The starting design is an 82-residue helical minibinder that lies across the strands and loops of fungal 60S ribosomal protein L35a.

Target: MSSEQSHRLYVKGKHLSYQRGKRNTNPNTSLIKIEGVDDTKAAQFYLGKKVAFVYRASKEVRGTKIRVIWGKVTRPHGNSGVVRAHFRNNLPPRSFGATVRIMLYPSSI

Starting design: SNEEKLMKVISEGLEIAEKAKTEDELIDKVMNKFLKFIEKYEDNEFFRRRPDDIFNLGAIVIGVKLGGMEKILKEEVKRFLQ

Modelled complex:
Amino acid sequence: MSSEQSHRLYVKGKHLSYQRGKRNTNPNTSLIKIEGVDDTKAAQFYLGKKVAFVYRASKEVRGTKIRVIWGKVTRPHGNSGVVRAHFRNNLPPRSFGATVRIMLYPSSI
Amino acid sequence: SNEEKLMKVISEGLEIAEKAKTEDELIDKVMNKFLKFIEKYEDNEFFRRRPDDIFNLGAIVIGVKLGGMEKILKEEVKRFLQ
Repeated sequence: MSSEQSHRLYVKGKHLSYQRGKRNTNPNTSLIKIEGVDDTKAAQFYLGKKVAFVYRASKEVRGTKIRVIWGKVTRPHGNSGVVRAHFRNNLPPRSFGATVRIMLYPSSI
Repeated sequence: SNEEKLMKVISEGLEIAEKAKTEDELIDKVMNKFLKFIEKYEDNEFFRRRPDDIFNLGAIVIGVKLGGMEKILKEEVKRFLQ
């Protein structure tokens, strides 16, 4: 339960896998399972939202070793609320199962 | 104090938000500031348990610039420091 302790401006999801369409032309599309999204109608809300994959790297850039790969939810995938997201850089395969954050901002504040 | 550390990162985030010229710059630079805060205070007992809340503060600071969320920011800071 929760009186949510805060006005949460993102929801969590999981990076499930890459979407493989045609064999050699879609390297940037990932499948995301968004928490609390169990059907295609619920997934519609998230179309166009920005997605962050946050990870730690070995080298410091801009004063931190923490990095973000930004992406965007593009369309529903299947009937169970999974979505497709296009990322600026391919998410690494080691991120399968990892948490991503879907920004609710700026469209729902 | 923990309050001083938190208010400093929020102030810095708001300053970055005022200077940003595009939405992408705003989101990237503000969030980077708050992610750096999470890393800097990894060993701090008060902050290390709450990385999701710190990330959310970054999102709210972005929201101040894009949607006037000053009231929500004040409420979240108060809740965070309880």

The binder's second helix covers target Trp70, Val54 and Ile66. Its third meets target residues His7 through Tyr10, along with Arg101 and Met103, and its fourth rests beside the target's N-terminal loop. All structures and binding effects here are computed estimates that await experimental confirmation.

## Position 39

Does replacing glutamate 39 with serine weaken or strengthen the binder's association with the target?

Prediction: It does neither. Serine loses the salt bridge to target Arg56 and the hydrogen bonds to Thr64 and the Lys65 backbone, but still touches Thr64 and Ile66. Those polar links appear dispensable. The start remains the working design, which changes only when a mutant improves on it.

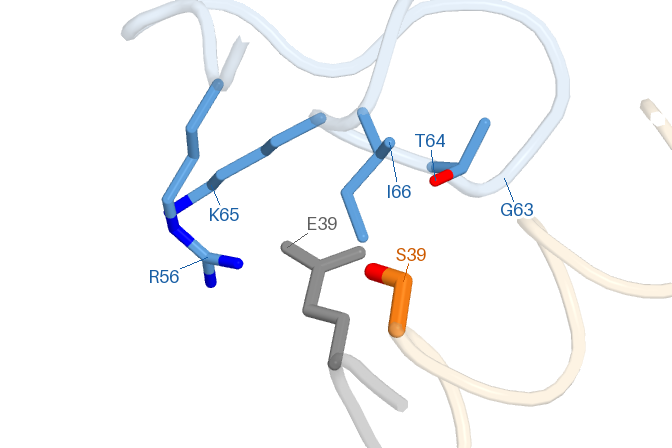
Glutamate 39 (gray) to serine (orange), with target Arg56, Thr64, Lys65 and Ile66 in blue. These views use one predicted model apiece and draw its polar contacts as dashes; the discussion ignores those that don't recur across predictions.

## Positions 53 and 79

Do aspartate 53 to phenylalanine and arginine 79 to lysine together loosen or tighten the binder's grip?

Prediction: They loosen it. Phenylalanine gives up a salt bridge to target Arg8 and finds no stable partner, while position 79 trades contact with target Ser6 for a hydrogen bond to His7. The lost charge pair is a plausible cause, though either replacement could contribute.

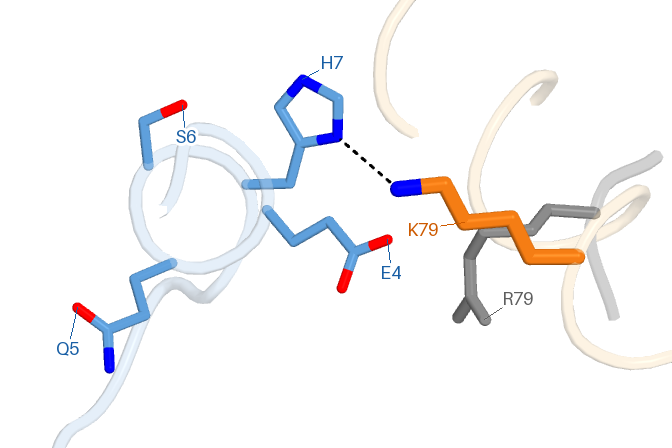
Arginine 79 to lysine, with target Ser6 and His7.

## Positions 23 and 55

Would a mutant with glutamate 23 to leucine and phenylalanine 55 to leucine bind less well than the working design?

Prediction: Yes, far less well, with no reliable bound arrangement. Binder Glu23 only grazes the target, whereas Phe55 sits against target Tyr10, Arg101 and Met103. Losing that ring is the likelier culprit.

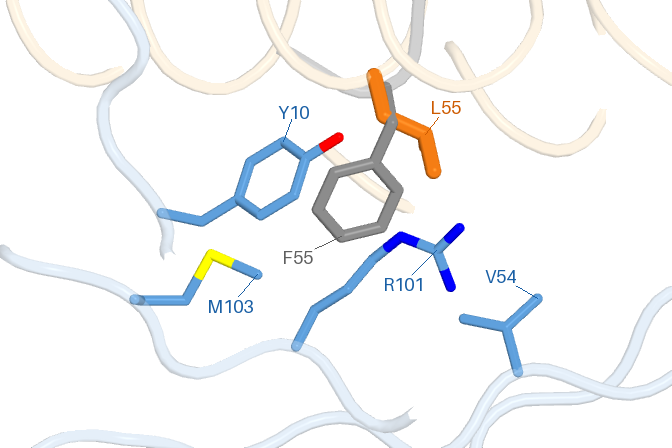
Phenylalanine 55 to leucine, with target Tyr10, Arg101 and Met103.

## Position 53

Does aspartate 53 to glutamate weaken or strengthen the association?

Prediction: It weakens it. The charge is the same, yet the salt bridge to target Arg8 disappears. One extra methylene probably carries the carboxylate out of position.

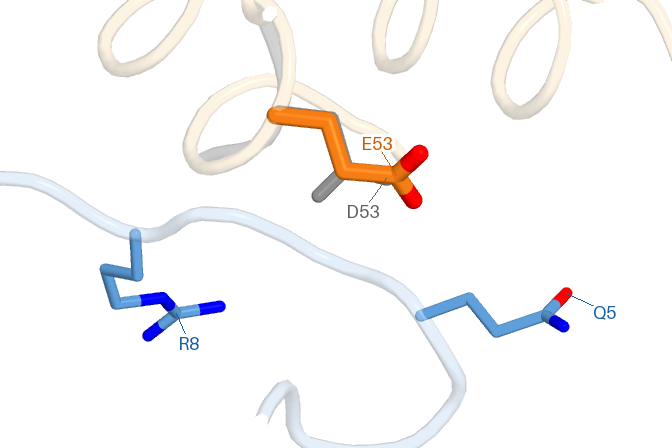
Aspartate 53 to glutamate, with target Gln5 and Arg8.

## Position 31

What does methionine 31 to leucine do to the grip?

Prediction: It weakens it greatly, leaving the binder's placement uncertain. Methionine lies against target Trp70, and its flexible chain may follow the indole surface in a way that shorter, branched leucine cannot.

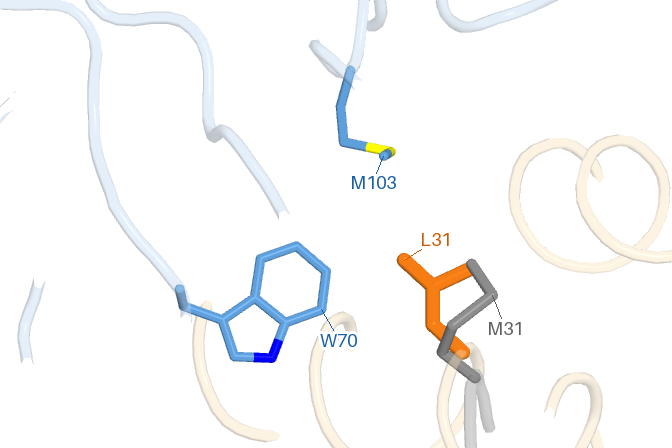
Methionine 31 to leucine, with target Trp70 and Met103.

## Position 67

Would the glycine 67 to valine mutant bind less well than the working design?

Prediction: No, about as well. Valine reaches target Pro106 where glycine has no lasting contact, but this small hydrophobic patch seems to add little. Glycine stays.

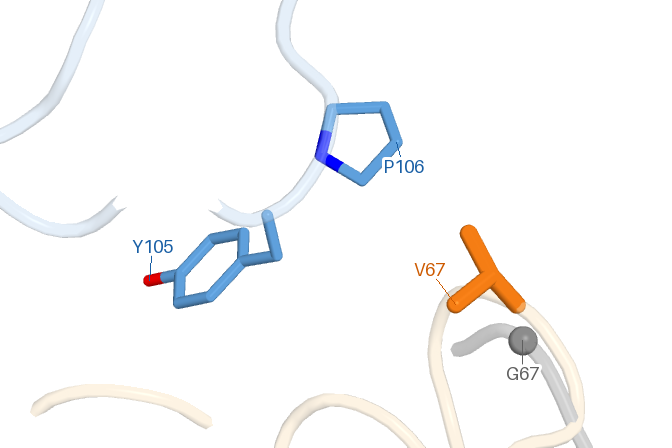
Glycine 67 to valine, with target Tyr105 and Pro106.

## Position 56

Does asparagine 56 to leucine weaken or strengthen the association?

Prediction: It weakens it sharply, and no convincing complex emerges. Asparagine hydrogen-bonds to the backbone of target His7 and Leu9 while nestling against Arg8 and Tyr10. Leucine is similar in size but cannot make those bonds, so it likely leaves polar backbone groups unsatisfied.

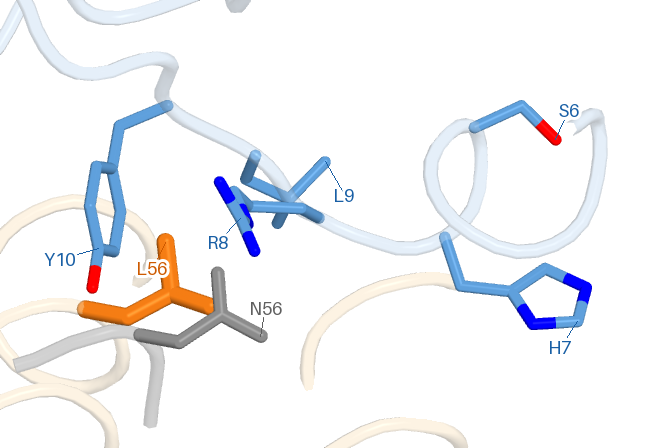
Asparagine 56 to leucine, with target Ser6 through Tyr10.

## Position 23

Is the grip looser or tighter after changing glutamate 23 to alanine?

Prediction: Neither, it is essentially unchanged. Glutamate only brushes target Lys50 and Pro106, and alanine only brushes Ile109, as suits a peripheral position. The working design keeps glutamate.

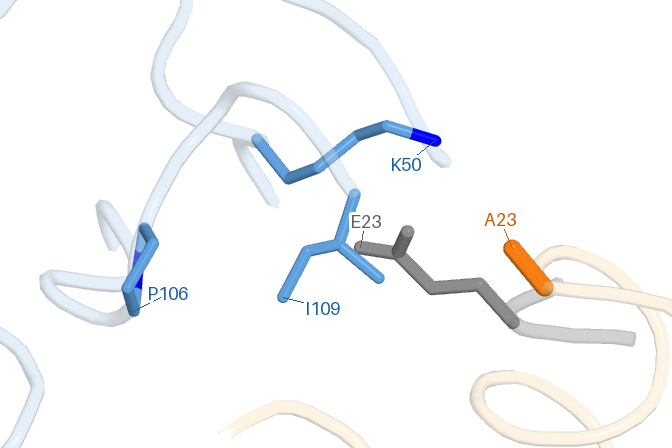
Glutamate 23 to alanine, with target Lys50, Pro106 and Ile109.

## Position 52

Would the aspartate 52 to proline mutant bind less well than the working design?

Prediction: Yes, far less well, with no dependable placement. Aspartate forms salt bridges with target Lys12 and Arg101 and a hydrogen bond with Tyr10, while its backbone bonds to Arg8 and Tyr10. Proline removes the carboxylate and may also distort that backbone.

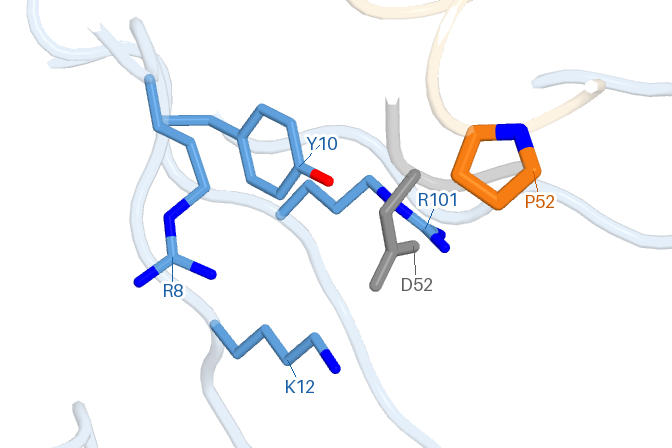
Aspartate 52 to proline, with target Arg8, Tyr10, Lys12 and Arg101.

## Positions 24 and 53

Do aspartate 24 to glutamate and aspartate 53 to glutamate weaken or strengthen the association?

Prediction: They weaken it greatly, and the bound geometry becomes unclear. Binder Asp24 pairs with target Lys50 and Arg88, and binder Asp53 with target Arg8. The replacement at 53 does less harm alone, suggesting that side-chain length matters at 24 too.

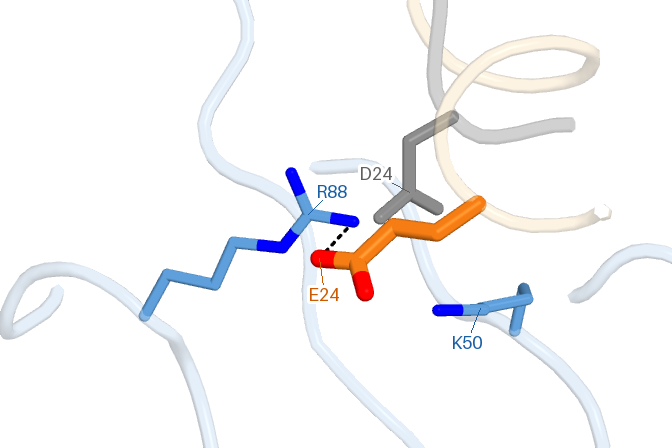
Aspartate 24 to glutamate, with target Lys50 and Arg88.

## Positions 36 and 55

How do lysine 36 to glutamine and phenylalanine 55 to tyrosine affect the grip?

Prediction: They weaken it severely, leaving no trustworthy complex to inspect. Binder Lys36 rests on target Gly63 and Thr64, and binder Phe55 on target Tyr10, Arg101 and Met103. That second site may not accommodate an added hydroxyl, but the two effects cannot be separated.

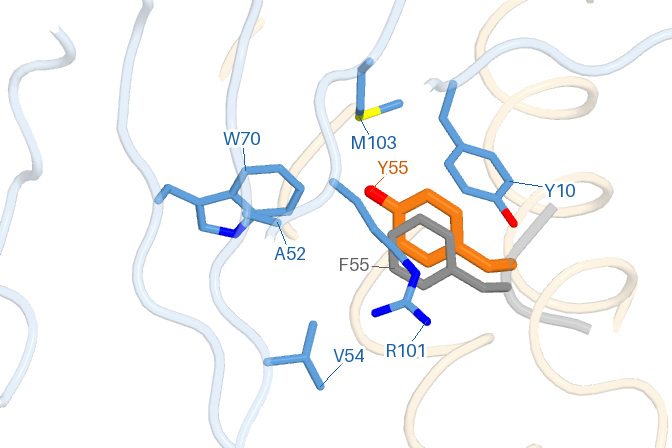
Phenylalanine 55 to tyrosine, with target Tyr10, Trp70, Arg101 and Met103.

## Positions 67 and 75

Would a mutant with glycine 67 to lysine and glutamate 75 to lysine bind less well than the working design?

Prediction: No, it would bind better. Binder Lys67 just skims target Ser107 and Ile109, position 75 loses its hydrogen bond to target His7, and binder Ile27 gains contact with target Lys50. These shifts do not clearly explain the gain. Both lysines enter the working design.

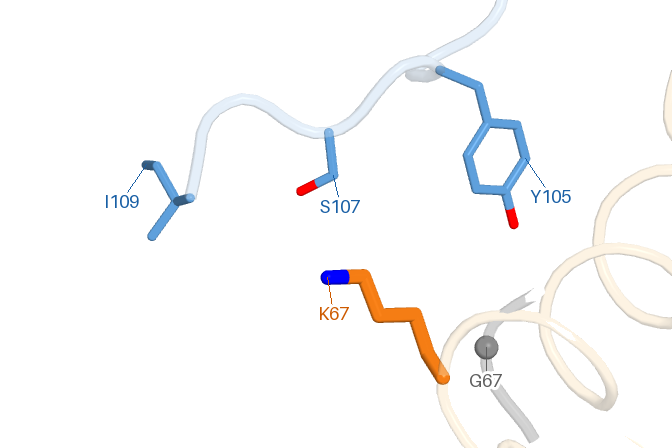
Glycine 67 to lysine, with target Tyr105, Ser107 and Ile109.

## Position 72

Does isoleucine 72 to methionine weaken or strengthen the association?

Prediction: It weakens it. The side chain moves from target His7 to Leu9, and binder Glu76 loses a hydrogen bond to target Ser6. The stiffer isoleucine may hold this loop in place better.

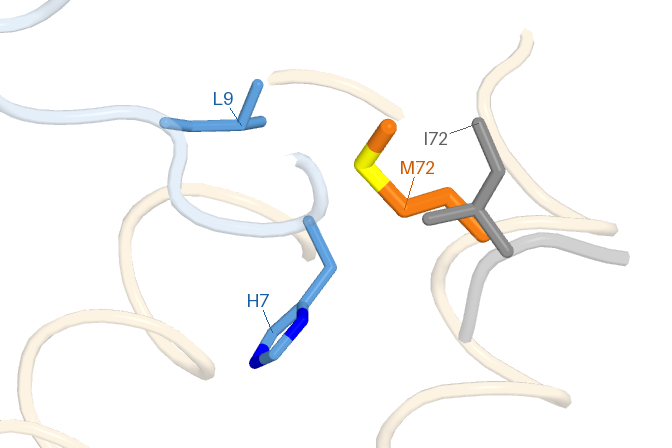
Isoleucine 72 to methionine, with target His7 and Leu9.

## Positions 55 and 79

Do phenylalanine 55 to glutamine and arginine 79 to leucine loosen or tighten the grip?

Prediction: They loosen it greatly, and the binder cannot be placed with confidence. Binder Arg79 touches target Ser6 but sits near the like-charged Arg8. Any relief from that repulsion is apparently outweighed, perhaps because polar glutamine cannot replace a ring against target Tyr10, Arg101 and Met103.

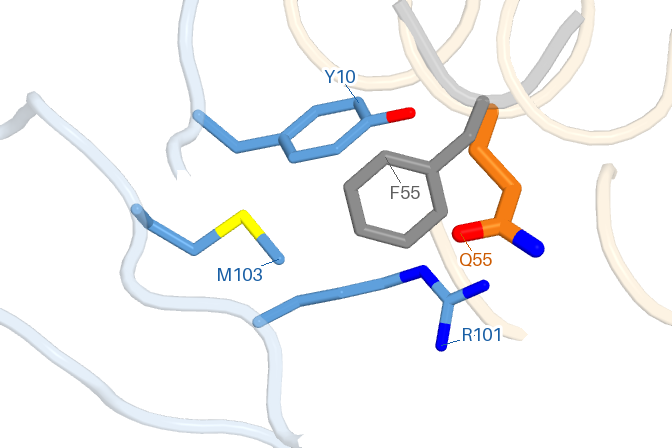
Phenylalanine 55 to glutamine, with target Tyr10, Arg101 and Met103.

## Position 27

Would the isoleucine 27 to threonine mutant bind less well than the working design?

Prediction: No, it would bind better. Threonine keeps isoleucine's contacts with target Lys50 and Trp70 and turns packing against Tyr105 into a hydrogen bond. A smaller, partly polar side chain may suit this mixed surface. Binder Arg79 also no longer sits close to target Arg8. Threonine is carried forward.

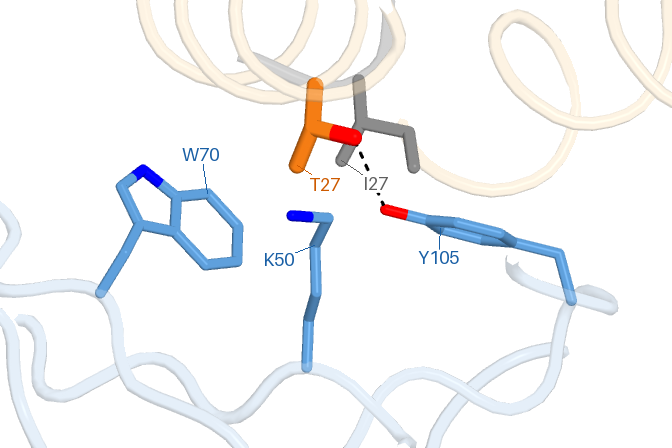
Isoleucine 27 to threonine, with target Lys50, Trp70 and Tyr105.

## Positions 67 and 69

Do lysine 67 to leucine and methionine 69 to valine weaken or strengthen the association?

Prediction: They do neither. Leucine keeps the contact lysine now makes with target Pro106 and adds Tyr105, while valine loses methionine's contact with target Leu9. Gain and loss may cancel, and neither replacement is kept.

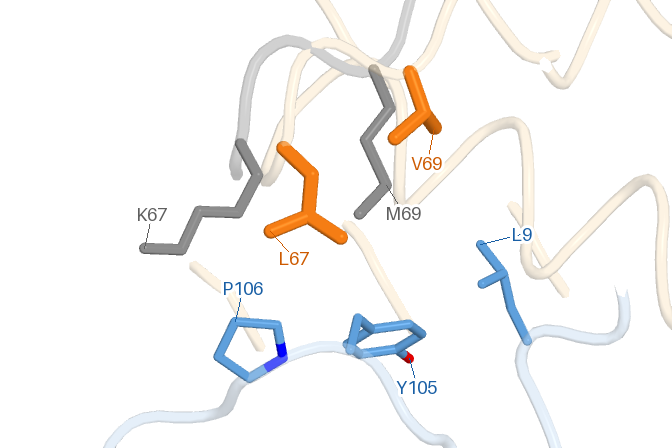
Lysine 67 to leucine and methionine 69 to valine, with target Leu9, Tyr105 and Pro106.

## Position 35

What happens to the grip on changing leucine 35 to phenylalanine?

Prediction: It is essentially unchanged. The ring still meets target Val54 and Ile66 and also reaches Val68. Among other shifts, binder Thr27 and Ile62 lose their links to target Tyr105, possibly offsetting the extra packing. Leucine stays.

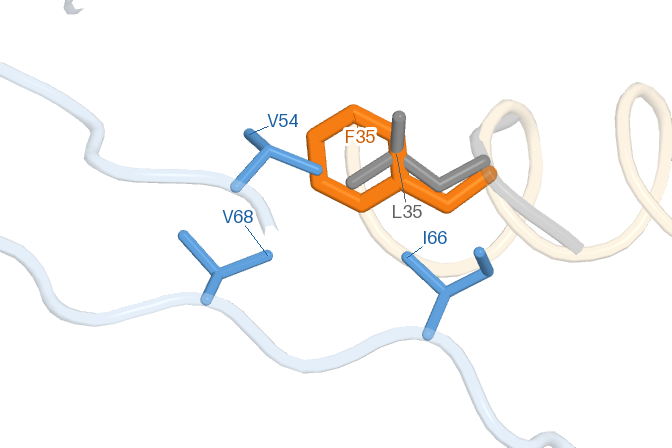
Leucine 35 to phenylalanine, with target Val54, Ile66 and Val68.

## Position 52 again

Would the aspartate 52 to isoleucine mutant bind less well than the working design?

Prediction: Yes, far less well, with no well-defined complex. Isoleucine can neither pair with target Lys12 and Arg101 nor offer Tyr10 a side-chain hydrogen bond. Since proline fares similarly, the missing carboxylate is the simplest shared explanation.

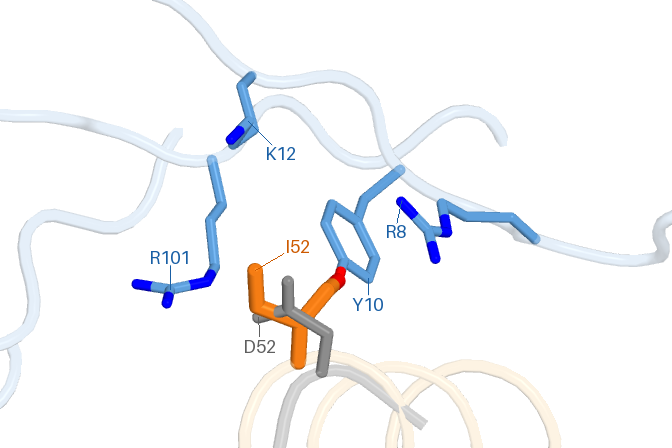
Aspartate 52 to isoleucine, with target Tyr10, Lys12 and Arg101.

## Position 28

Does aspartate 28 to lysine weaken or strengthen the association?

Prediction: It strengthens it. In the working design, aspartate hydrogen-bonds to target Trp70. Lysine lies against the ring instead, where its long chain and positive charge may suit the aromatic surface. Binder Met31 also gains target Met103, while binder Thr27 trades its bond to target Tyr105 for contact with Pro106. Lysine is kept.

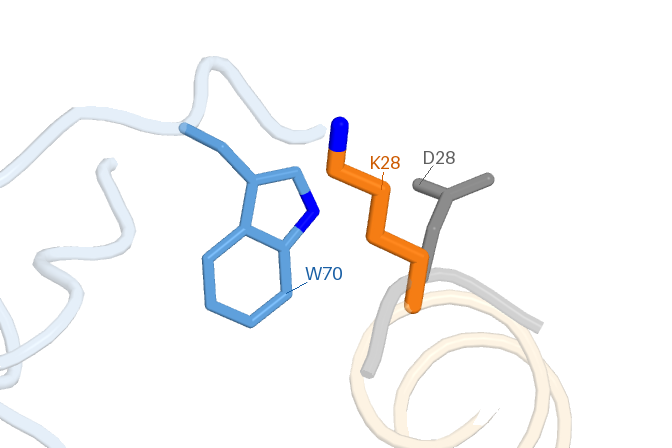
Aspartate 28 to lysine, with target Trp70.

## What this target wants

The best design of the series combines isoleucine 27 to threonine, aspartate 28 to lysine, glycine 67 to lysine and glutamate 75 to lysine. It is predicted to bind far better than the start, with a confidently modelled interface.

Final design: SNEEKLMKVISEGLEIAEKAKTEDELTKKVMNKFLKFIEKYEDNEFFRRRPDDIFNLGAIVIGVKLKGMEKILKKEVKRFLQ

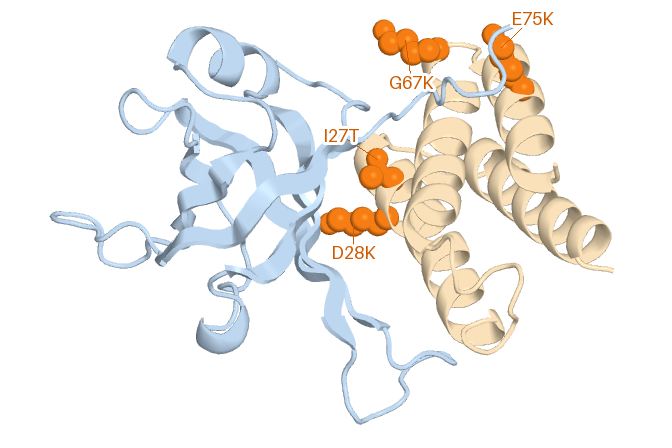
The final complex, with the target pale blue, the binder pale orange and side chains that differ from the start as orange spheres.

On the binder's third helix, the predictions favor aspartate at 52 to pair with target Lys12 and Arg101, and asparagine at 56 to bond with the target backbone. Hydrophobic replacements at either are costly. Phenylalanine at 55 looks similarly important, although it is only ever changed alongside another residue. Aspartate is preferred to glutamate at 53, even though its salt bridge is absent from the final model.

On the second helix, the predictions favor surrounding target Trp70 with threonine at 27, lysine at 28 and methionine at 31, and probably keeping a short aspartate at 24 for target Lys50. On the fourth, they favor isoleucine at 72 against target His7. The lysines at 67 and 75 are supported only as a pair, and binder positions 23, 35, 39 and 67 tolerate some variety.

The predictions argue against treating a conservative swap as safe: leucine at 31, glutamate at 53 and methionine at 72 all lower the expected affinity. Extra hydrophobic contact at 35 or 67 brings no computed gain, so the priority is side chains whose length, shape and polarity fit the surfaces around target Tyr10 and Trp70.